# Reshaping a nanobody against the OriC-binding nucleoid-associated protein

Our target is the OriC-binding nucleoid-associated protein of Enterobacteriaceae. The site we are looking at is mostly helical, mixing charged, aromatic and aliphatic side chains, and it takes in the end of the chain.

Here is the target: MTAQEYLLKFRKINSLESLEKLYDHLNYTLTDDQDIINMYRAADHRRAELVSGGRLFDLGQVPKSVWHYVQ

And here is our starting nanobody: QVQLQESGGGLVEAGGSLRLSCLGSGLFDSNYRVGWFRQAPGKEREFVASIFLLSSRTNYADSVKGRFTISRDNAKNTVYLQMSSLKPEDTAVYYCAGLDPGGTNVWGQGTQVTVSS

Modelled complex:
Amino acid sequence: MTAQEYLLKFRKINSLESLEKLYDHLNYTLTDDQDIINMYRAADHRRAELVSGGRLFDLGQVPKSVWHYVQ
Amino acid sequence: QVQLQESGGGLVEAGGSLRLSCLGSGLFDSNYRVGWFRQAPGKEREFVASIFLLSSRTNYADSVKGRFTISRDNAKNTVYLQMSSLKPEDTAVYYCAGLDPGGTNVWGQGTQVTVSS
């Protein structure tokens, strides 16, 4: 599954708490290195969107300044 | 052009500690993720740990949680893997990887870690 496909799954979630629950489940169940990496990329991206008031960015296009607010 | 250089591998007794370094030119101040992977003889390569360079968020394989710590030093363009409570099953070639958000990965040459019982 691509990073874009994981991002679309994560975009159905509108809170950091719910995102972290889905992230934790996927981190536990995924075994393929590329799936795990793509999931991490998408989860990081969605965290940045949620801390930006839900603003959507194209994958890889989150402004660097936003990352100061992501935990 | 992104380039990676691992160092710090060696022979260590079980229960011991070792710190691996990944020197990365061209990675820092980008939205790359840096990962450590390992491959034991006759096994598939497996994920060990990663850090997202812009947020410093870390992730660990269950087999290393509580024993390994990934960290970064931006001033030195270096990512570290601090390994403690080492076990013979940690014996592998350890690879540092720069994980591009576009899906292209850059790999180092690997460093051998051998844990003797």

Every structure here is computed, and every verdict on binding comes from assessing those models rather than from measurement. Numbering runs sequentially along each chain, without an antibody scheme. Each mutant is built on the best design so far, which we call the parent, and the swaps are always in the nanobody.

## 1. p.Arg33Phe/p.Pro101Glu

In CDR1, Arg33 rests against target Tyr40 and forms a salt bridge with target Asp44, while Pro101 in CDR3 grazes target Arg41. Computed binding holds about level. Phe33 lies against the target's Ile37 and Tyr40, and Glu101 finds no lasting partner. New packing may offset the lost salt bridge. We keep the parent.

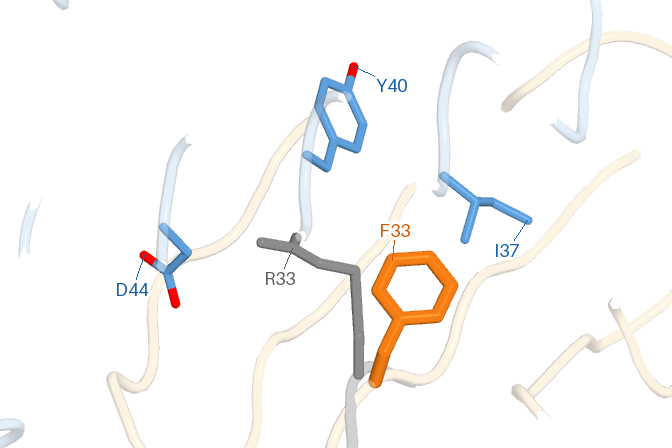
The p.Arg33Phe swap, with the old side chain gray, the new one orange, and target Ile37, Tyr40 and Asp44 blue. In every panel, a dashed line is a polar contact in that particular model; the text follows the consensus of the predictions, so the two can differ.

## 2. p.Leu54Ile/p.Asn59Lys

Now to CDR2, where Leu54 touches target Trp67, and Asn59 hydrogen-bonds to target Tyr23 while leaning on target Tyr40. Predicted affinity decreases. The mutant cannot be placed reliably on the target, so we have no contacts to tell us which swap is responsible.

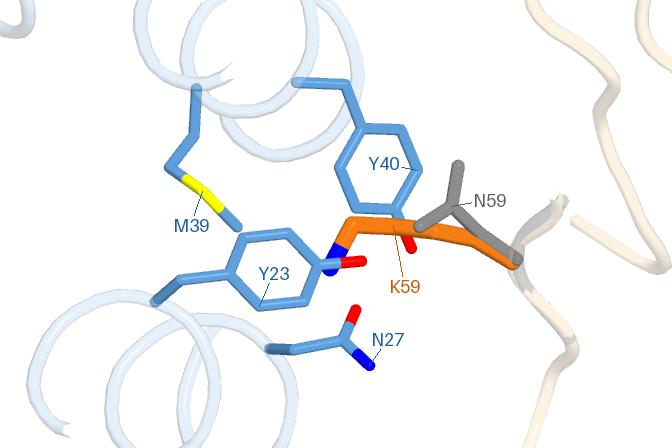
The p.Asn59Lys swap, laid onto the parent's pose, near target Tyr23, Asn27 and Tyr40.

## 3. p.Gly103Ala

Gly103, in CDR3, only brushes target Arg41. Predicted affinity is essentially unchanged, and the parent stays. Ala103 hydrogen-bonds to that arginine through its backbone, so the added methyl group seems to contribute little itself.

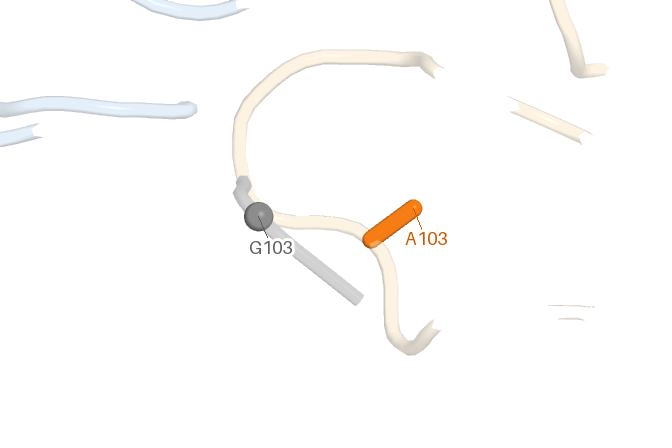
The p.Gly103Ala swap, with the parent laid onto the new pose and no target residue near enough to draw.

## 4. p.Asn59Tyr/p.Leu99Ile

Asn59 meets the target's Tyr23 and Tyr40, and Leu99 in CDR3 sits on target Ile37. Computed binding stays about where it was. The nanobody shifts, with Tyr59 against target Tyr23 and Ile99 reaching the target's Ile37, Tyr40 and Arg41. Broader packing perhaps balances the lost hydrogen bonding. Neither swap is kept.

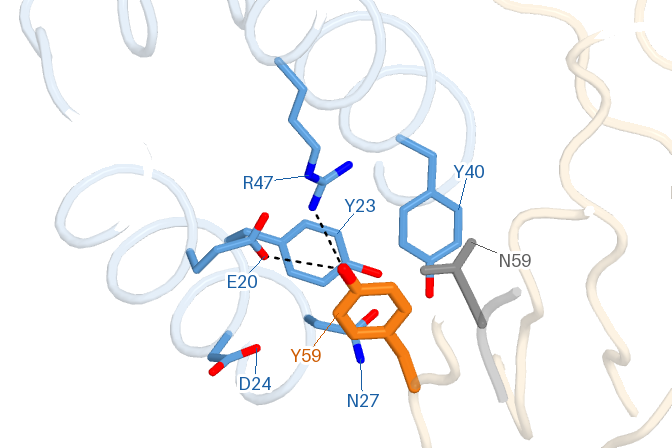
The p.Asn59Tyr swap among target residues including Tyr23, Asn27 and Tyr40.

## 5. p.Ser50Arg/p.Phe52Val

Within CDR2, Ser50 skims target Tyr40, and Phe52 presses on the target's Asp44 and Trp67. This pair is predicted to weaken binding, and no dependable pose emerges. Crowding at position 50, the loss of the ring at 52, or both could be the cause.

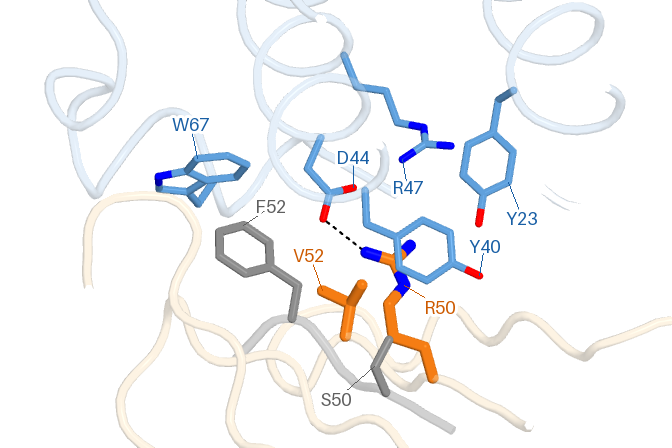
The p.Ser50Arg/p.Phe52Val swaps with target Tyr40, Asp44 and Trp67.

## 6. p.Leu99Tyr/p.Asp100Lys

Leu99 contacts target Ile37, and the backbone of neighbouring Asp100 hydrogen-bonds to target Arg41. Computed binding goes down. The geometry is uncertain, but a positive charge near that arginine could be unfavorable, as could a hydroxyl beside the isoleucine.

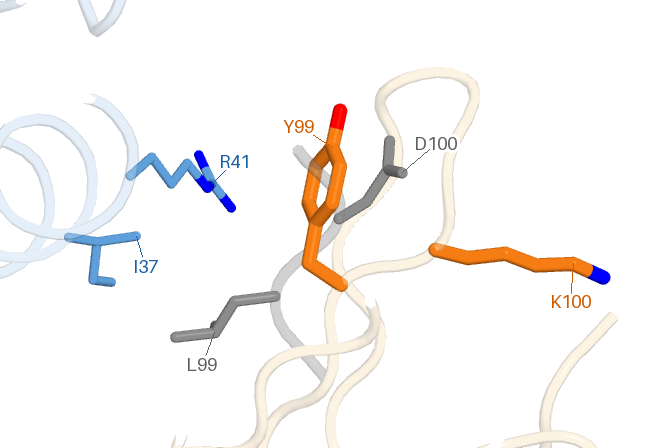
The p.Leu99Tyr/p.Asp100Lys swaps, laid onto the parent's pose, beside target Ile37 and Arg41.

## 7. p.Pro101Trp

Recall that Pro101 makes only glancing contact with target Arg41. Predicted affinity hardly moves, so we keep the proline. Trp101 reaches the target's Lys64 and Trp67, but the pose shifts and binder Arg57 loses its salt bridge to target Glu20. Gains and losses may cancel.

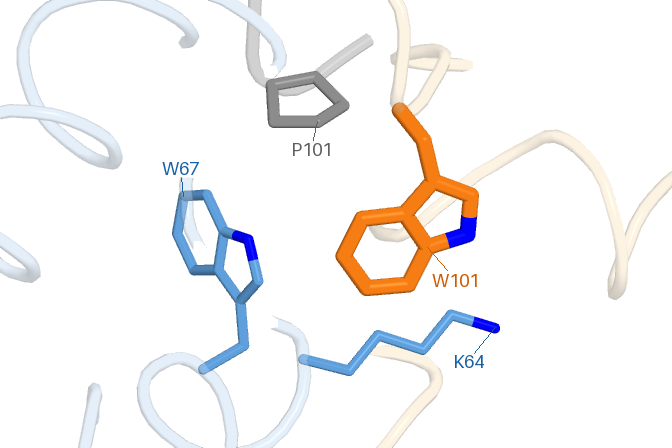
The p.Pro101Trp swap near target Lys64 and Trp67, with the parent laid onto the new pose.

## 8. p.Arg57Gly

Arg57 in CDR2 forms a salt bridge with target Glu20, hydrogen-bonds to the backbone of target Gln71, and lies against target Arg47 despite their like charges. The swap is expected to reduce affinity. We get no trustworthy pose, but glycine has no side chain to make those contacts and may also loosen the loop.

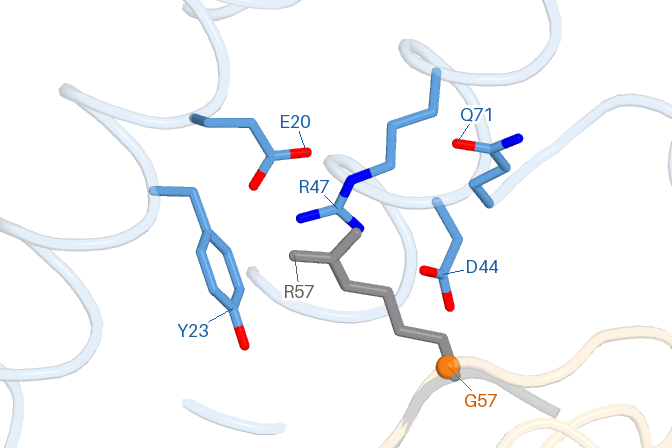
The p.Arg57Gly swap, laid onto the parent's pose, with target Glu20, Arg47 and Gln71.

## 9. p.Ser50Arg

Here Ser50, at the edge of target Tyr40, changes alone. Predicted affinity decreases, with no convincing placement of the nanobody. This swap is therefore enough to do harm, probably because a long, charged side chain fits poorly there.

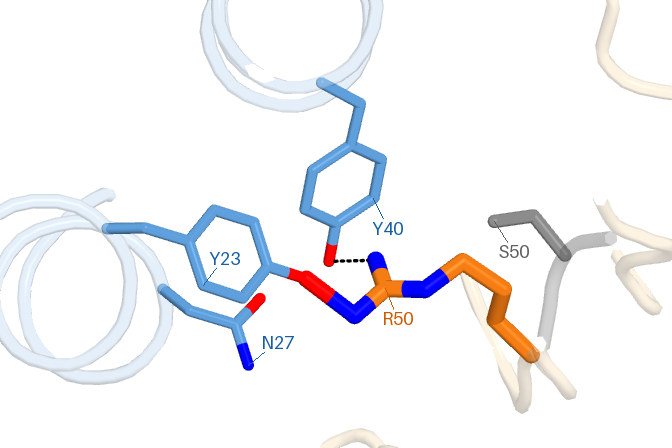
The p.Ser50Arg swap beside target Tyr23, Asn27 and Tyr40.

## 10. p.Arg33Glu/p.Asn59Phe

Arg33 pairs with target Asp44, Asn59 bonds to target Tyr23, and both touch target Tyr40. Computed binding goes down, and the pose is unresolved. Earlier mutants tolerate a ring at either position, so repulsion between binder Glu33 and target Asp44 is a plausible, unproven cause.

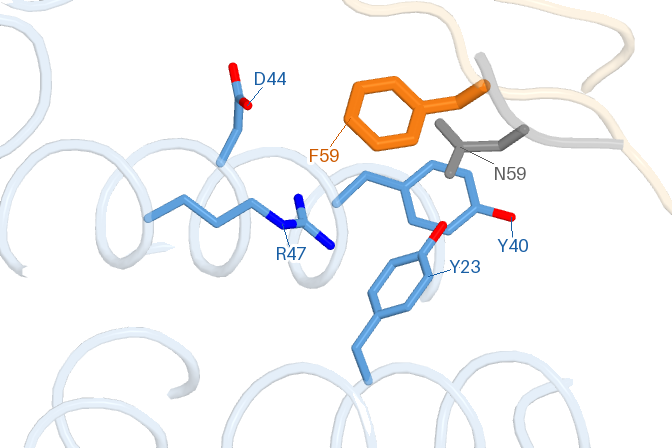
The p.Asn59Phe swap with target Tyr23, Tyr40, Asp44 and Arg47.

## 11. p.Ser50Lys/p.Asn59Ser

Both Ser50 and Asn59 border target Tyr40, with Asn59 also bonding to target Tyr23. The mutant is predicted to bind more weakly. No reliable pose guides us, though lysine at 50 recalls the arginine there, and serine at 59 may fall short of its partners.

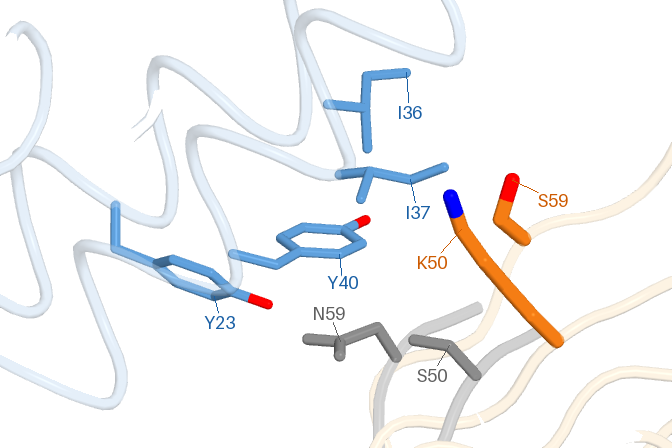
The p.Ser50Lys/p.Asn59Ser swaps near target Tyr23, Ile36, Ile37 and Tyr40.

## 12. p.Ser30Asp/p.Leu99Phe

Ser30 in CDR1 has no regular partner, while Leu99 rests on target Ile37. Predicted affinity increases, and this mutant becomes the parent. Asp30 makes no consistent contact either, and Phe99 still meets the isoleucine. A ring may cover that hydrophobic surface better, but the contacts do not tell us which swap helps.

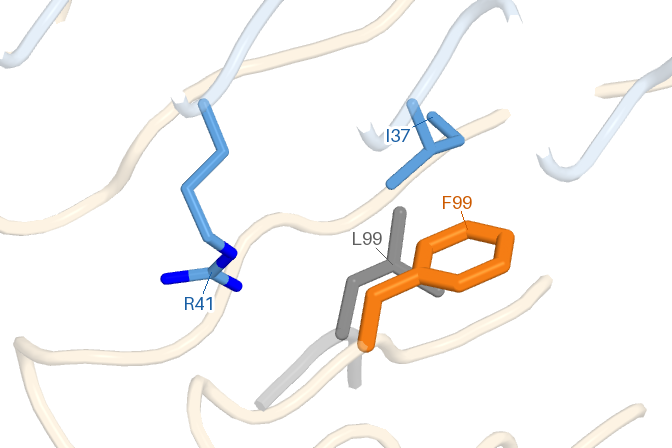
The p.Leu99Phe swap beside target Ile37 and Arg41.

## 13. p.Phe52Tyr/p.Asp100Trp

Phe52 lies against the target's Asp44 and Trp67, and Asp100 offers its backbone to target Arg41. Together the swaps are expected to reduce affinity. Both add bulk, and one removes a negative charge near the arginine, but without a credible pose these remain possible reasons only.

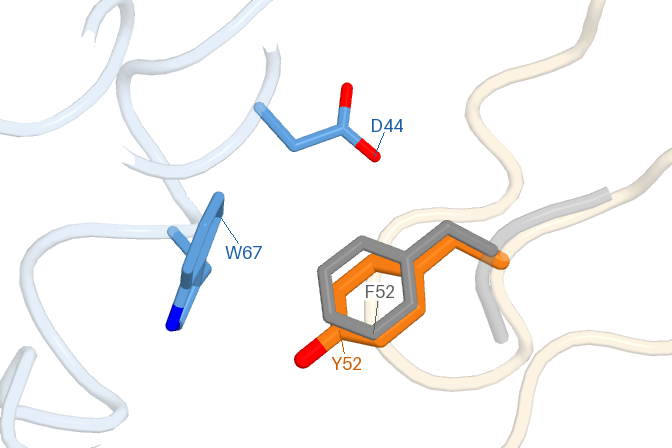
The p.Phe52Tyr swap, laid onto the parent's pose, with target Asp44 and Trp67.

## 14. p.Ser50Arg/p.Asp100Ser

Ser50 just reaches target Tyr40, and Asp100 has its backbone bond to target Arg41. Computed binding goes down sharply, leaving no settled pose. Arginine at 50 is already unfavorable alone, and losing the aspartate may compound the damage.

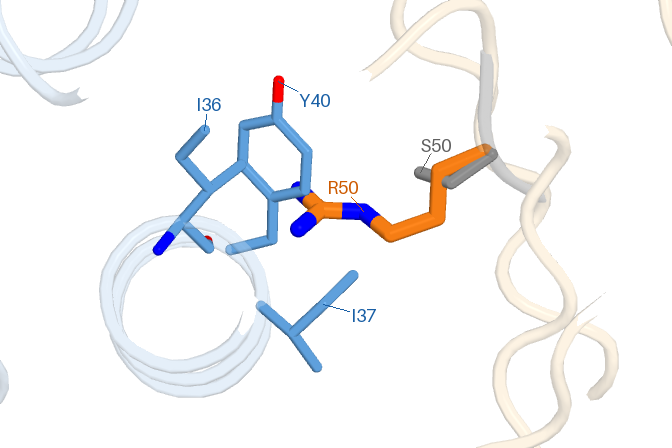
The p.Ser50Arg swap, laid onto the parent's pose, near target Ile36, Ile37 and Tyr40.

## 15. p.Asn105Glu

In this parent, Asn105 of CDR3 only grazes target Gln34. Predicted affinity increases greatly, giving us a new parent. Glu105 hydrogen-bonds to that glutamine and forms a salt bridge with target Arg41. Elsewhere, binder Arg33 gains a hydrogen bond to target Tyr23, and binder Phe99 reaches target Tyr40. The likely reason is that glutamate supplies both extra length and a charge complementary to the target's arginine.

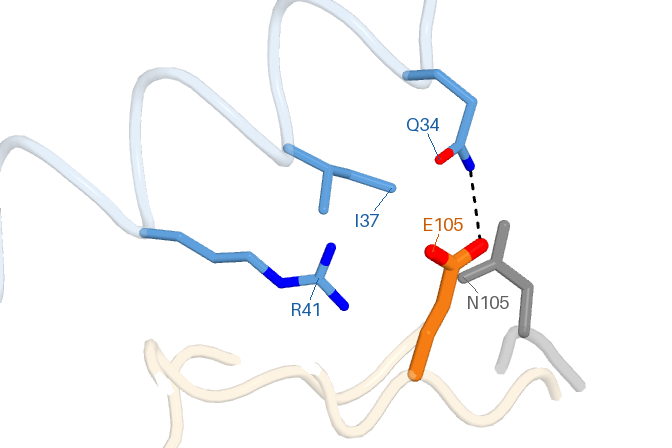
The p.Asn105Glu swap with target Gln34, Ile37 and Arg41.

## 16. p.Asp100Tyr/p.Thr104Gln

Asp100 and Thr104 both hydrogen-bond to target Arg41 through their backbones. The pair is predicted to weaken binding substantially. Tyr100 keeps its bond, but Gln104 loses steady contact, the pose shifts, and binder Arg33 lets go of target Tyr23. The original side chains may help hold CDR3 in shape.

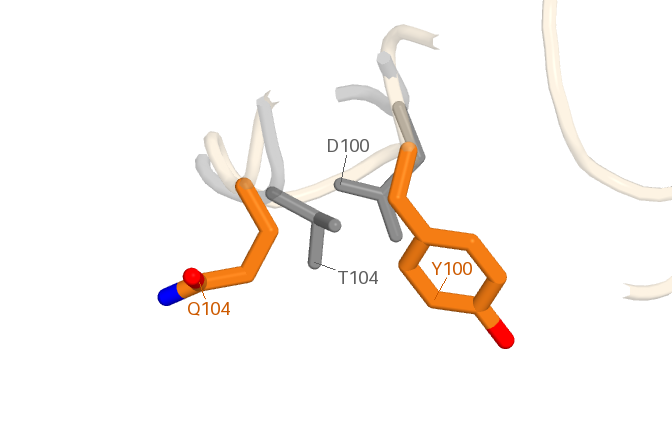
The p.Asp100Tyr/p.Thr104Gln swaps, with the parent laid onto the new pose and no target residue near enough to draw.

## 17. p.Phe52Trp/p.Phe99Tyr

Phe52 touches the target's Asp44 and Trp67, and Phe99 covers its Ile37 and Tyr40. We see a large decrease in predicted affinity. Both new rings keep those partners, and Trp52 adds the target's Arg47 and Val70, yet binder Leu54, Ser55 and Arg57 lose packing. Tryptophan may displace its CDR2 neighbours, or the hydroxyl at 99 may be costly to bury.

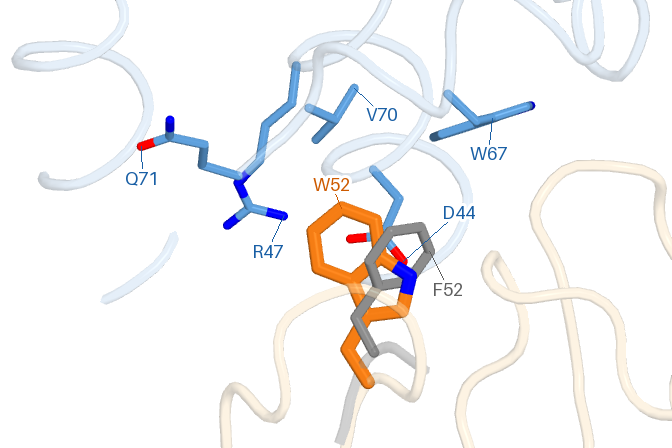
The p.Phe52Trp swap among target Asp44, Arg47, Trp67, Val70 and Gln71.

## 18. p.Asn31Ser/p.Leu54Gly

Asn31 in CDR1 and Leu54 in CDR2 both lean on target Trp67. Computed binding goes up, and we carry both swaps forward. Ser31 still touches the tryptophan, while Gly54 has no stable contact. Binder Phe52 now reaches target Val70, binder Phe99 meets target Arg41, and the backbone of binder Phe47 bonds to target Asp33. Smaller side chains may let the nanobody settle closer, though we cannot credit either swap alone.

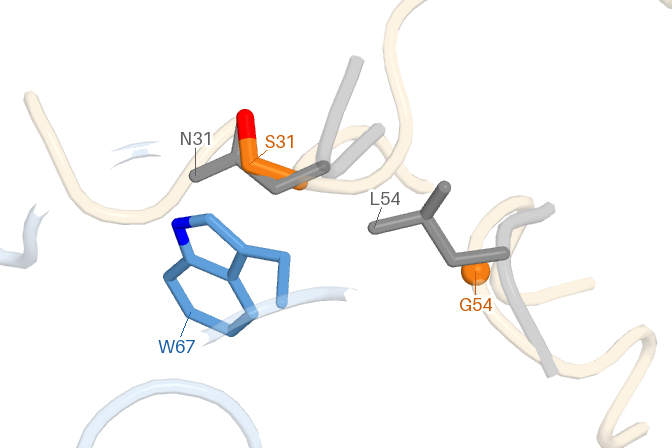
The p.Asn31Ser/p.Leu54Gly swaps beside target Trp67.

## 19. p.Gly103Leu/p.Thr104Ala

In this parent, Gly103 and Thr104 each make a backbone hydrogen bond to target Arg41. The swaps are expected to reduce affinity markedly. Those bonds survive, but binder Arg33, Phe47 and Ser55 lose their hydrogen bonds to the target's Tyr23, Asp33 and Gln71, respectively. The local contacts do not explain this, although an altered CDR3 shape might.

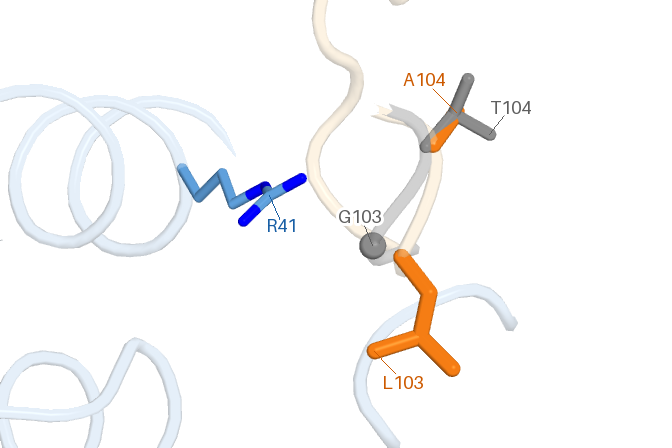
The p.Gly103Leu/p.Thr104Ala swaps with target Arg41.

## What this target wants

Our best design is mutant 18, carrying p.Ser30Asp/p.Asn31Ser/p.Leu54Gly/p.Leu99Phe/p.Asn105Glu. Its interface is modelled with confidence, and its predicted binding is far stronger than at the start.

Here is its sequence: QVQLQESGGGLVEAGGSLRLSCLGSGLFDDSYRVGWFRQAPGKEREFVASIFLGSSRTNYADSVKGRFTISRDNAKNTVYLQMSSLKPEDTAVYYCAGFDPGGTEVWGQGTQVTVSS

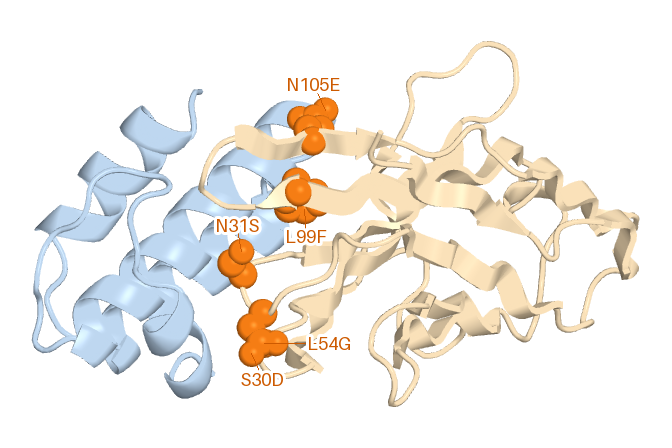
The whole final complex, with the target pale blue, the binder pale orange, and side chains that differ from the start as orange spheres.

Most clearly, the predictions favor glutamate at binder position 105, pairing with target Arg41 while the CDR3 backbone holds the same arginine. They also favor keeping binder Arg57 opposite target Glu20. Binder Arg33 and Asn59 supply further polar contacts, although each can give way to a ring in a paired swap.

For packing, the favored design uses phenylalanines. Binder Phe99, with framework Phe37 and Phe47, covers the patch around the target's Ile37 and Tyr40, and binder Phe52 meets target Trp67. Small residues at binder positions 31 and 54 are favored as a pair.

The predictions argue against a long, positive side chain at binder position 50. More tentatively, because these swaps come only in pairs, they argue against an acid at 33, tyrosine at 99, and replacing the binder's Phe52, Asp100 or Thr104.